# Side-chain requirements of a minibinder against a Prp3 C-terminal domain

The target was a small nuclear ribonucleoprotein Prp3 C-terminal domain-containing protein from Agaricomycetidae, with the sequence: MLHEEVSFGSTGLPHSTEPQVTDSRIHYHALLTSHHIASPTKRRLMQQWSSDLGITGFAKVGYPGIIYAEGRQESVEEFVANIKAMQWLALRVRFIEPTELNDSVGSRSGRWLELQKIGEVLEQMRKRDRESLITDLGIGRSSKQ

The starting design was a 67-residue minibinder: GPPPTPEQIESSVRFWRVLYPDVWDPELERFVRRKLQAGPISDDAMQSAINAFLRRKYPGLFDAADN

Here is the predicted structure of the unmutated complex.
């Protein structure tokens, strides 16, 4: 008697009346630099957070330290916040901003790389057609676009 | 290839200065400028040269924890 109450409960639950889903094509990226990156704990945490948040990107370890991350806005913002909460000799957030979404559905999500040399950083950014974001770091980014 | 233009040299100096801001001084800048003026140099070779310069100038710099 009452087995149908389970059915009513299941069918009676409203789907969340969520705000219009954020456009999944809005893609964010962030670039950070540090004095150096050597701590095994920091490296492991960044890899874990990239997996947890669906972040793709890389850390160039050693001197200088460079971190690049891309993904959904809320994920990139949380990833950067987690990184900033760790202890650093010198950490600089160069930008957190929208960027072009890769229209290829074959974009690899969740892949996090550790790099050793600046040339590997430039190659990764070249593959994204974003090499100028590294080579032009010293020009200044006064725009919020 | 052709020698670097003054603009290319300044762009490269700016690039390296932004990556090494906490150790950038006139001595390091002169070192980087001399390397750029001496001929083509890859970014990996310049990174290695700067790090070798810094090891000599600041013994133990690369032994410091990043915490």

The target site combined hydrophobic residues, including Pro64, Ile118, Leu122, Ile134 and Leu137, with the aromatic Tyr63 and the basic Lys60, Arg92 and Lys117. The binder approached it with its first and third helices and the loops following them. Each round tested one mutation against the baseline, the best design up to that point. All complexes were modelled, and all binding outcomes were predicted from them rather than measured.

## The C-terminal loop and the flanks of the helices

In the first round, methionine in place of Phe62 gave predicted binding equivalent to the baseline. Both side chains lay against the target's Tyr63 from the binder's C-terminal loop, suggesting that a flexible nonpolar group could substitute for the ring. The binder's Asn67 also reached the target's Gln87, but the mutation was not kept.

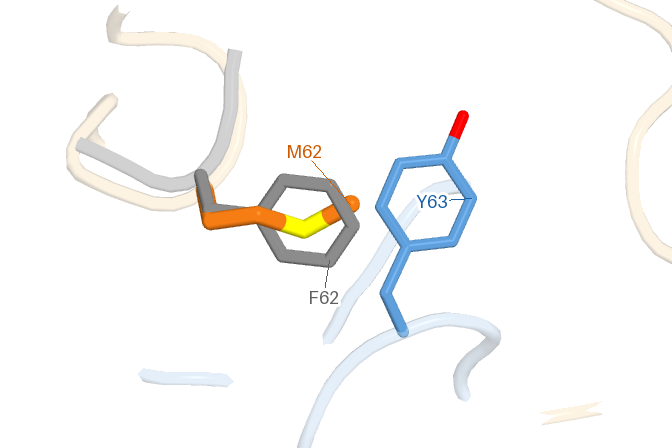
Methionine in place of Phe62 near Tyr63, with the old side chain gray, the new one orange and target residues blue. These views use one predicted model apiece and draw its polar contacts as dashes; the discussion ignores those that don't recur across predictions.

With aspartate in place of Ser48, predicted affinity rose. The serine, in the third helix, had made no steady contact with the target, whereas aspartate formed a salt bridge with the target's Lys117. Pairing this positive charge from a previously unused position probably explained the gain, and the variant became the baseline.

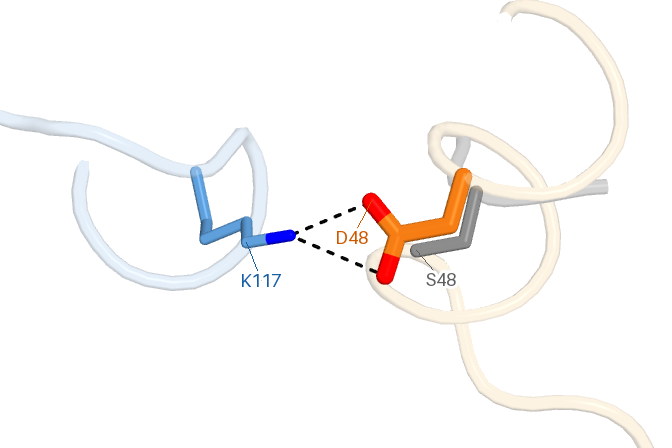
Aspartate in place of Ser48, with the target's Lys117.

Tyrosine in place of Val18 left the computed affinity about the same. This first-helix position kept its backbone hydrogen bond to the target's Arg94 and its contact with Leu137, while the ring leaned on Arg94 instead of Gly138. One contact seemed to offset the other, and valine stayed.

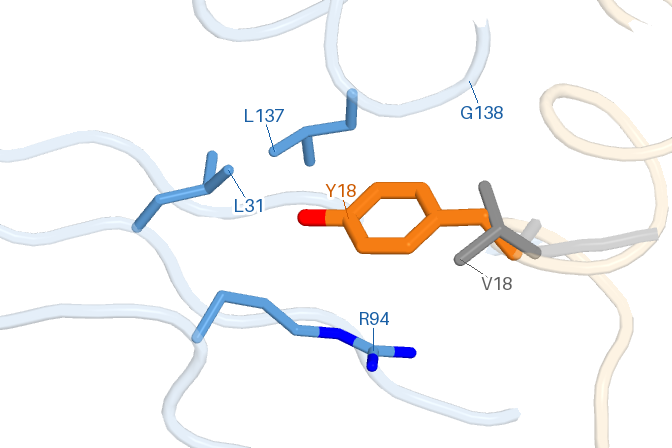
Tyrosine in place of Val18, with the target's Leu31, Arg94, Leu137 and Gly138.

For tryptophan in place of Ser12, binding was predicted to deteriorate sharply. Neither residue touched the target consistently, so the contacts did not explain the loss. The bulky indole may have disturbed the first helix or its placement, and it was discarded.

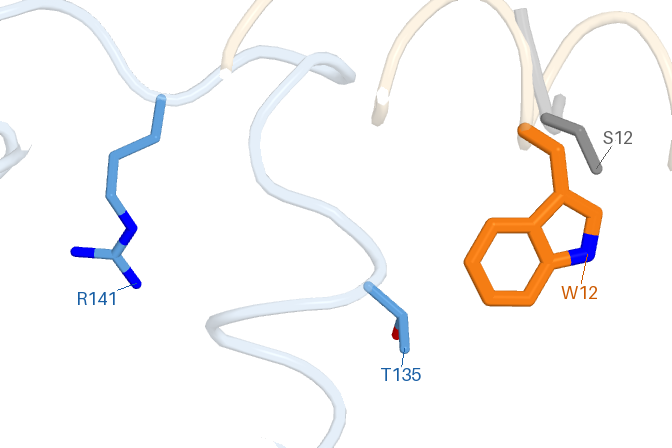
Tryptophan in place of Ser12, with the target's Thr135 and Arg141.

## The surface around Tyr63 and Ile118

Modelled binding with phenylalanine in place of Asn51 was far worse than that of the baseline. From the third helix, asparagine had hydrogen-bonded to the backbone of the target's Tyr63; the variant could not be placed on the target with confidence. A large ring may not have fitted so near the target's main chain, and asparagine was retained.

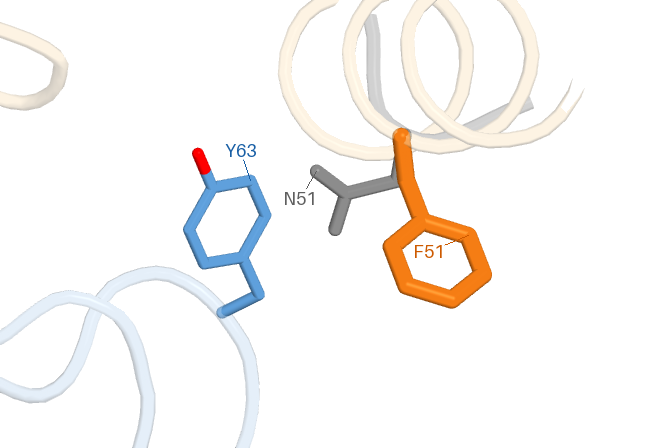
Phenylalanine in place of Asn51, with the target's Tyr63.

Glutamate in place of Leu19 was also marked by a steep fall in predicted affinity. The first-helix leucine had rested on the target's Pro64, and the variant yielded no reliable binding arrangement. Removing water from a carboxylate is costly, which probably made it unsuitable for this nonpolar patch. The baseline stood.

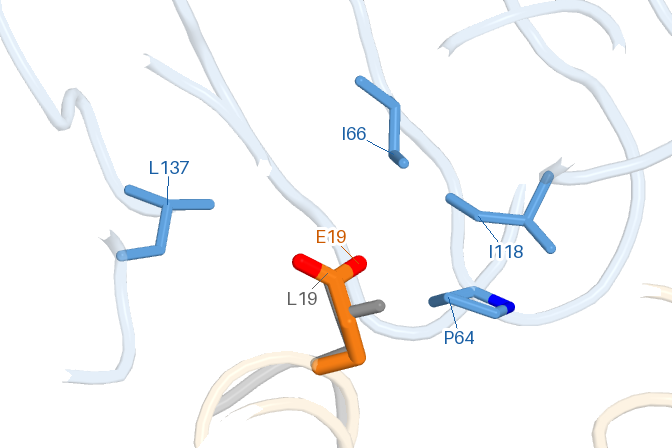
Glutamate in place of Leu19, laid onto the earlier design's pose, with the target's Pro64, Ile66, Ile118 and Leu137.

The variant with glutamine in place of Asp44 was judged far worse in predicted binding and was set aside. In the third helix, aspartate had lain against the target's Lys117 and hydrogen-bonded to the backbone of Gly119. With glutamine, the modelled complex was uncertain. Since the mutation both lengthened the side chain and removed its charge, either change could have been responsible.

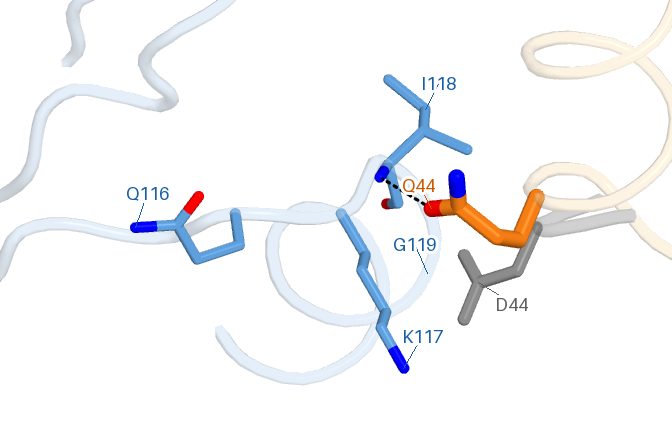
Glutamine in place of Asp44, with the target's Gln116, Lys117, Ile118 and Gly119.

With glutamate in place of Gln47, computed affinity increased. This third-helix position kept its contacts with the target's Lys117 and Ile118, including a hydrogen bond to the Ile118 backbone, and added a salt bridge with Lys60. The binder's Trp16 also came against Ile118. Glutamate has nearly the shape of glutamine, so it apparently supplied a complementary charge while preserving the fit. This variant, which retained Asp48, became the baseline.

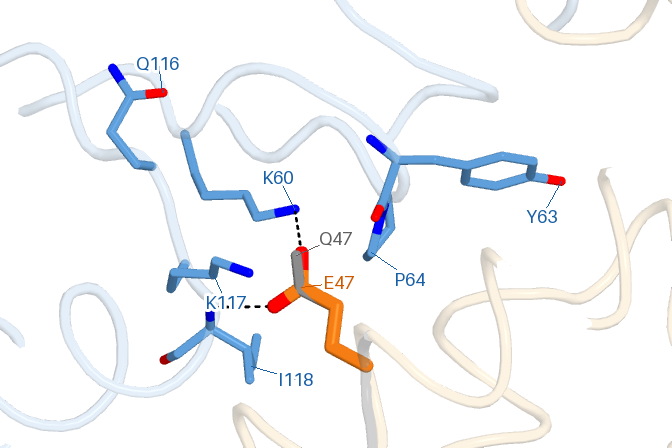
Glutamate in place of Gln47, with the target's Lys60, Tyr63, Pro64, Gln116, Lys117 and Ile118.

## The binding faces of the first and third helices

Glycine in place of Val18 left predicted affinity essentially unaltered and was not adopted. Valine's contacts with the target's Leu137 and Gly138 disappeared, as did a hydrogen bond from the binder's Tyr20 to the target's Tyr63 backbone. Glycine did form a backbone hydrogen bond to the target's Arg94. Together with the tyrosine result, this suggested that the side chain here mattered little.

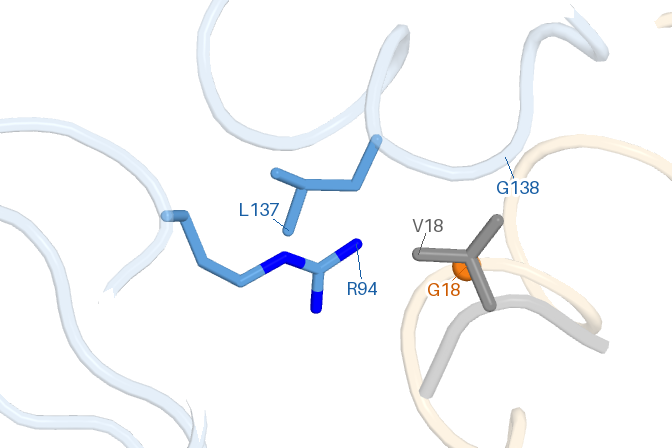
Glycine in place of Val18, with the target's Arg94, Leu137 and Gly138.

For aspartate in place of Glu47, binding was expected to weaken greatly. The salt bridge with the target's Lys60 and some contact with Ile118 survived, but the Ile118 backbone hydrogen bond and the Lys117 contact did not. The binder's Leu19 also left Ile118, while its Arg14 reached the target's Ile139. Charge alone seemed insufficient without the reach shared by glutamine and glutamate, and Glu47 remained.

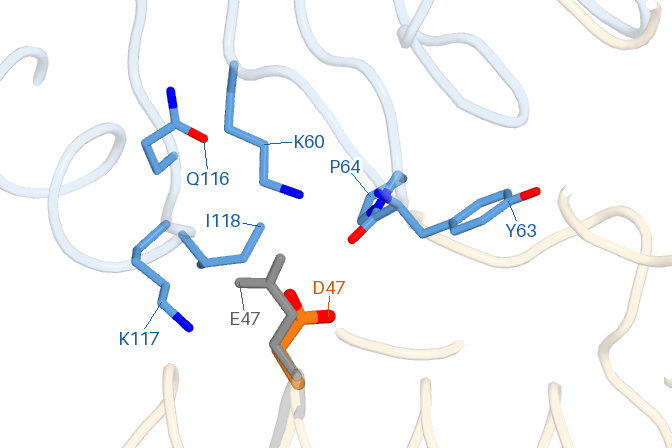
Aspartate in place of Glu47, with the target's Lys60, Tyr63, Pro64, Gln116, Lys117 and Ile118.

Predicted binding with proline in place of Asp43 was on par with the baseline, which was kept. Both residues touched the target's Leu122, and the binder's Arg14 again met the target's Ile139. The contact apparently needed no charge, and proline is often tolerated near the start of a helix, as here in the third.

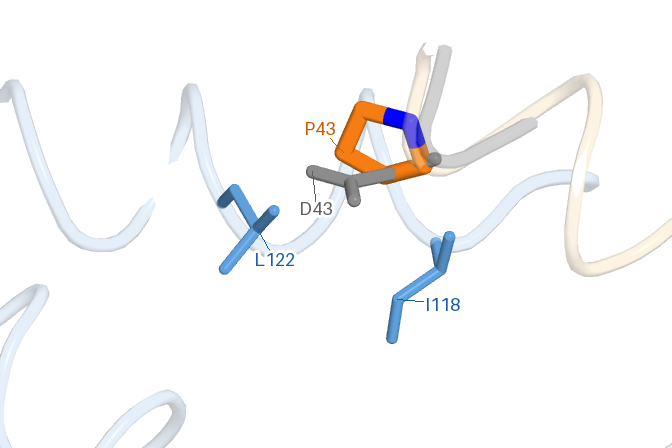
Proline in place of Asp43, with the target's Ile118 and Leu122.

Valine in place of Asn51 registered little change in computed affinity and was not carried forward. It lost the hydrogen bond to the target's Tyr63 backbone and only grazed that residue, while the binder's Arg14 gained contact with the target's Ile139. The hydrogen bond thus appeared dispensable, making bulk the likelier problem with phenylalanine.

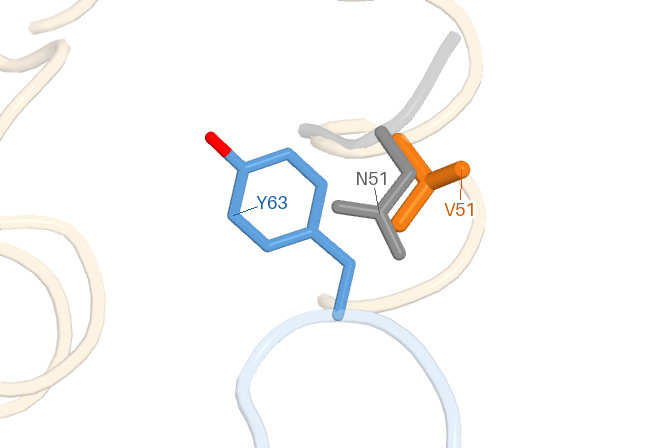
Valine in place of Asn51, with the target's Tyr63.

## The loops and the adjoining helical contacts

The variant with glutamate in place of Asp22 was judged equivalent in predicted binding, so aspartate stayed. From the loop after the first helix, either acid formed a salt bridge with the target's Arg92. Glutamate also touched the target's His35 and Ala90 without evident benefit, suggesting that this loop accommodated either length.

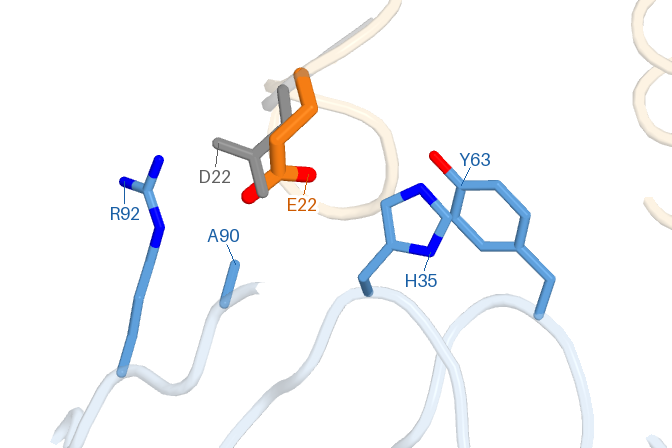
Glutamate in place of Asp22, with the target's His35, Tyr63, Ala90 and Arg92.

With asparagine in place of Phe15, modelled affinity fell steeply. The first-helix phenylalanine had nestled against the target's Ile118, Ile134 and Thr135, whereas asparagine held no lasting contact. A small polar amide probably could not cover this largely hydrophobic surface, and the mutation was rejected.

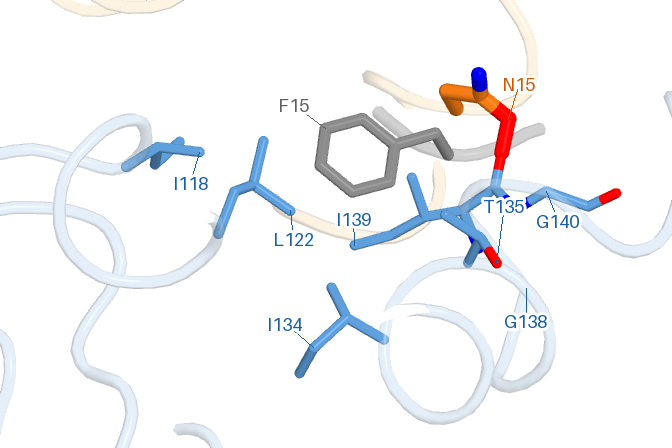
Asparagine in place of Phe15, with the target's Ile118, Leu122, Ile134, Thr135, Gly138, Ile139 and Gly140.

Phenylalanine in place of Leu61 lowered the predicted affinity and was dropped. In the C-terminal loop, leucine had touched both His35 and Tyr63 of the target, but phenylalanine kept only Tyr63. The flat ring may have suited this space less well than a branched chain, and a new contact between the binder's Arg14 and the target's Ile139 did not compensate.

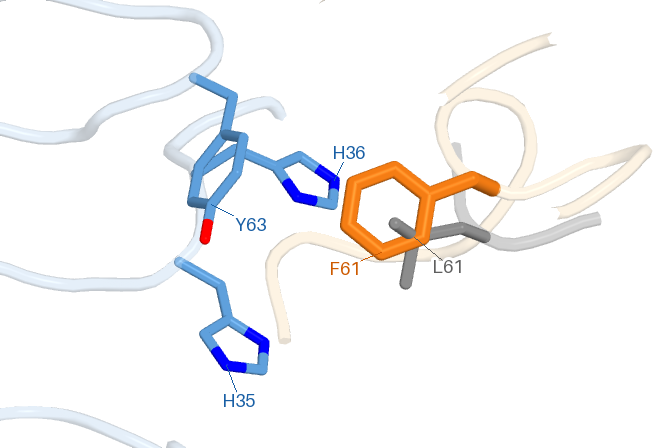
Phenylalanine in place of Leu61, with the target's His35, His36 and Tyr63.

For arginine in place of Phe62, binding was predicted to decline. Unlike phenylalanine or methionine, arginine did not stay against the target's Tyr63, perhaps because its charged end favored water. The position seemed to prefer a nonpolar group, and phenylalanine was retained.

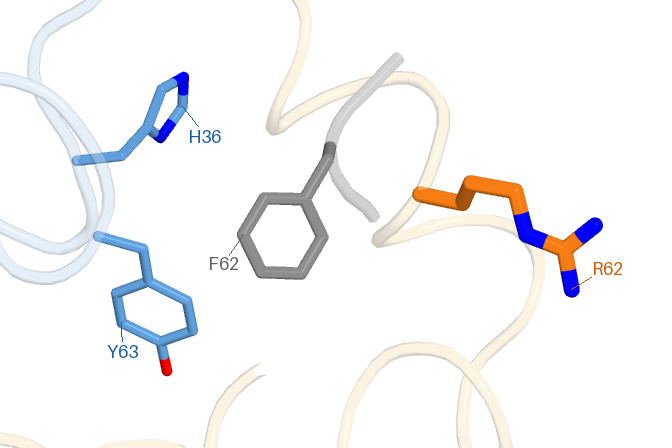
Arginine in place of Phe62, with the target's His36 and Tyr63.

Computed binding with glutamate in place of Asp44 was far below that of the baseline. Glutamate still touched the target's Lys117 but lost the hydrogen bond to the Gly119 backbone. Because both longer side chains fared badly, charged or not, aspartate's short reach was probably what positioned that bond. Asp44 was kept.

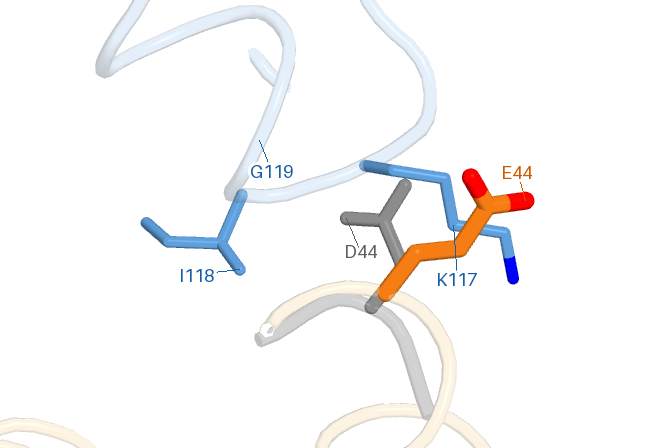
Glutamate in place of Asp44, with the target's Lys117, Ile118 and Gly119.

Proline in place of Phe15 brought a large drop in predicted affinity and was rejected. Of the ring's target contacts, only Thr135 remained. The binder's Val18 also lost the target's Gly138, and Tyr20 lost its hydrogen bond to the target's Tyr63 backbone. Proline may have distorted the helix, but like asparagine it also lacked the large hydrophobic surface apparently needed here.

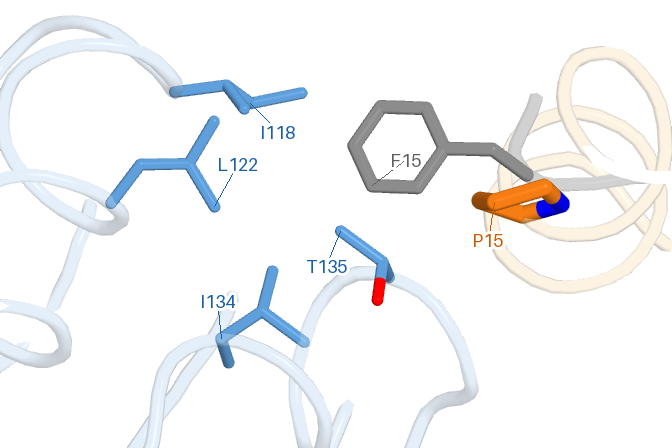
Proline in place of Phe15, with the target's Ile118, Leu122, Ile134 and Thr135.

## The interface as a whole

The best design carried aspartate in place of Ser48 and glutamate in place of Gln47. Its interface was modelled with confidence, and its predicted binding was far better than that of the starting design.

Its sequence was: GPPPTPEQIESSVRFWRVLYPDVWDPELERFVRRKLQAGPISDDAMEDAINAFLRRKYPGLFDAADN

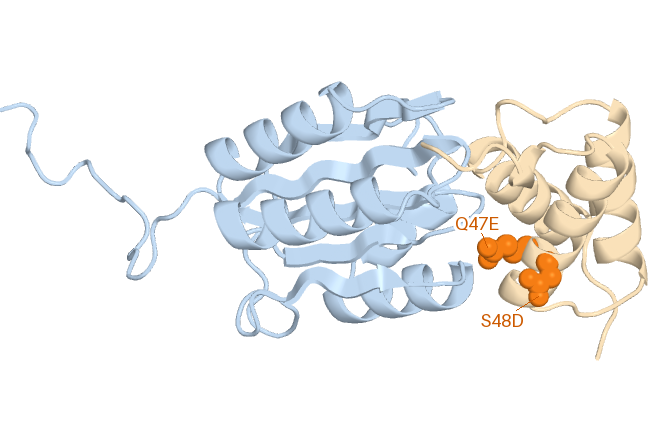
The final complex, with the target pale blue, the binder pale orange and the side chains that differ from the start as orange spheres.

The predictions favored a binder that joined hydrophobic packing to precisely placed acidic groups. On the first helix, they favored a large hydrophobic residue, Phe15, against the target's Ile118, Ile134 and Thr135, and the nonpolar Leu19 against Pro64 and Ile118. On the third helix, they favored the short Asp44 for the target's Gly119 backbone, the longer Glu47 for Lys60 and the Ile118 backbone, and Asp48 for Lys117. In the C-terminal loop, leucine at 61 and phenylalanine or methionine at 62 suited the target's Tyr63.

Binder positions 18 and 43 tolerated the substitutions tried, position 22 accepted either acid, and position 51 accepted either compact residue. The predictions argued against large aromatic rings at 12, 51 and 61, small replacements at 15, a negative charge at 19 and a positive one at 62. They also disfavored lengthening the side chain at 44 or shortening it at 47, even when its charge was preserved.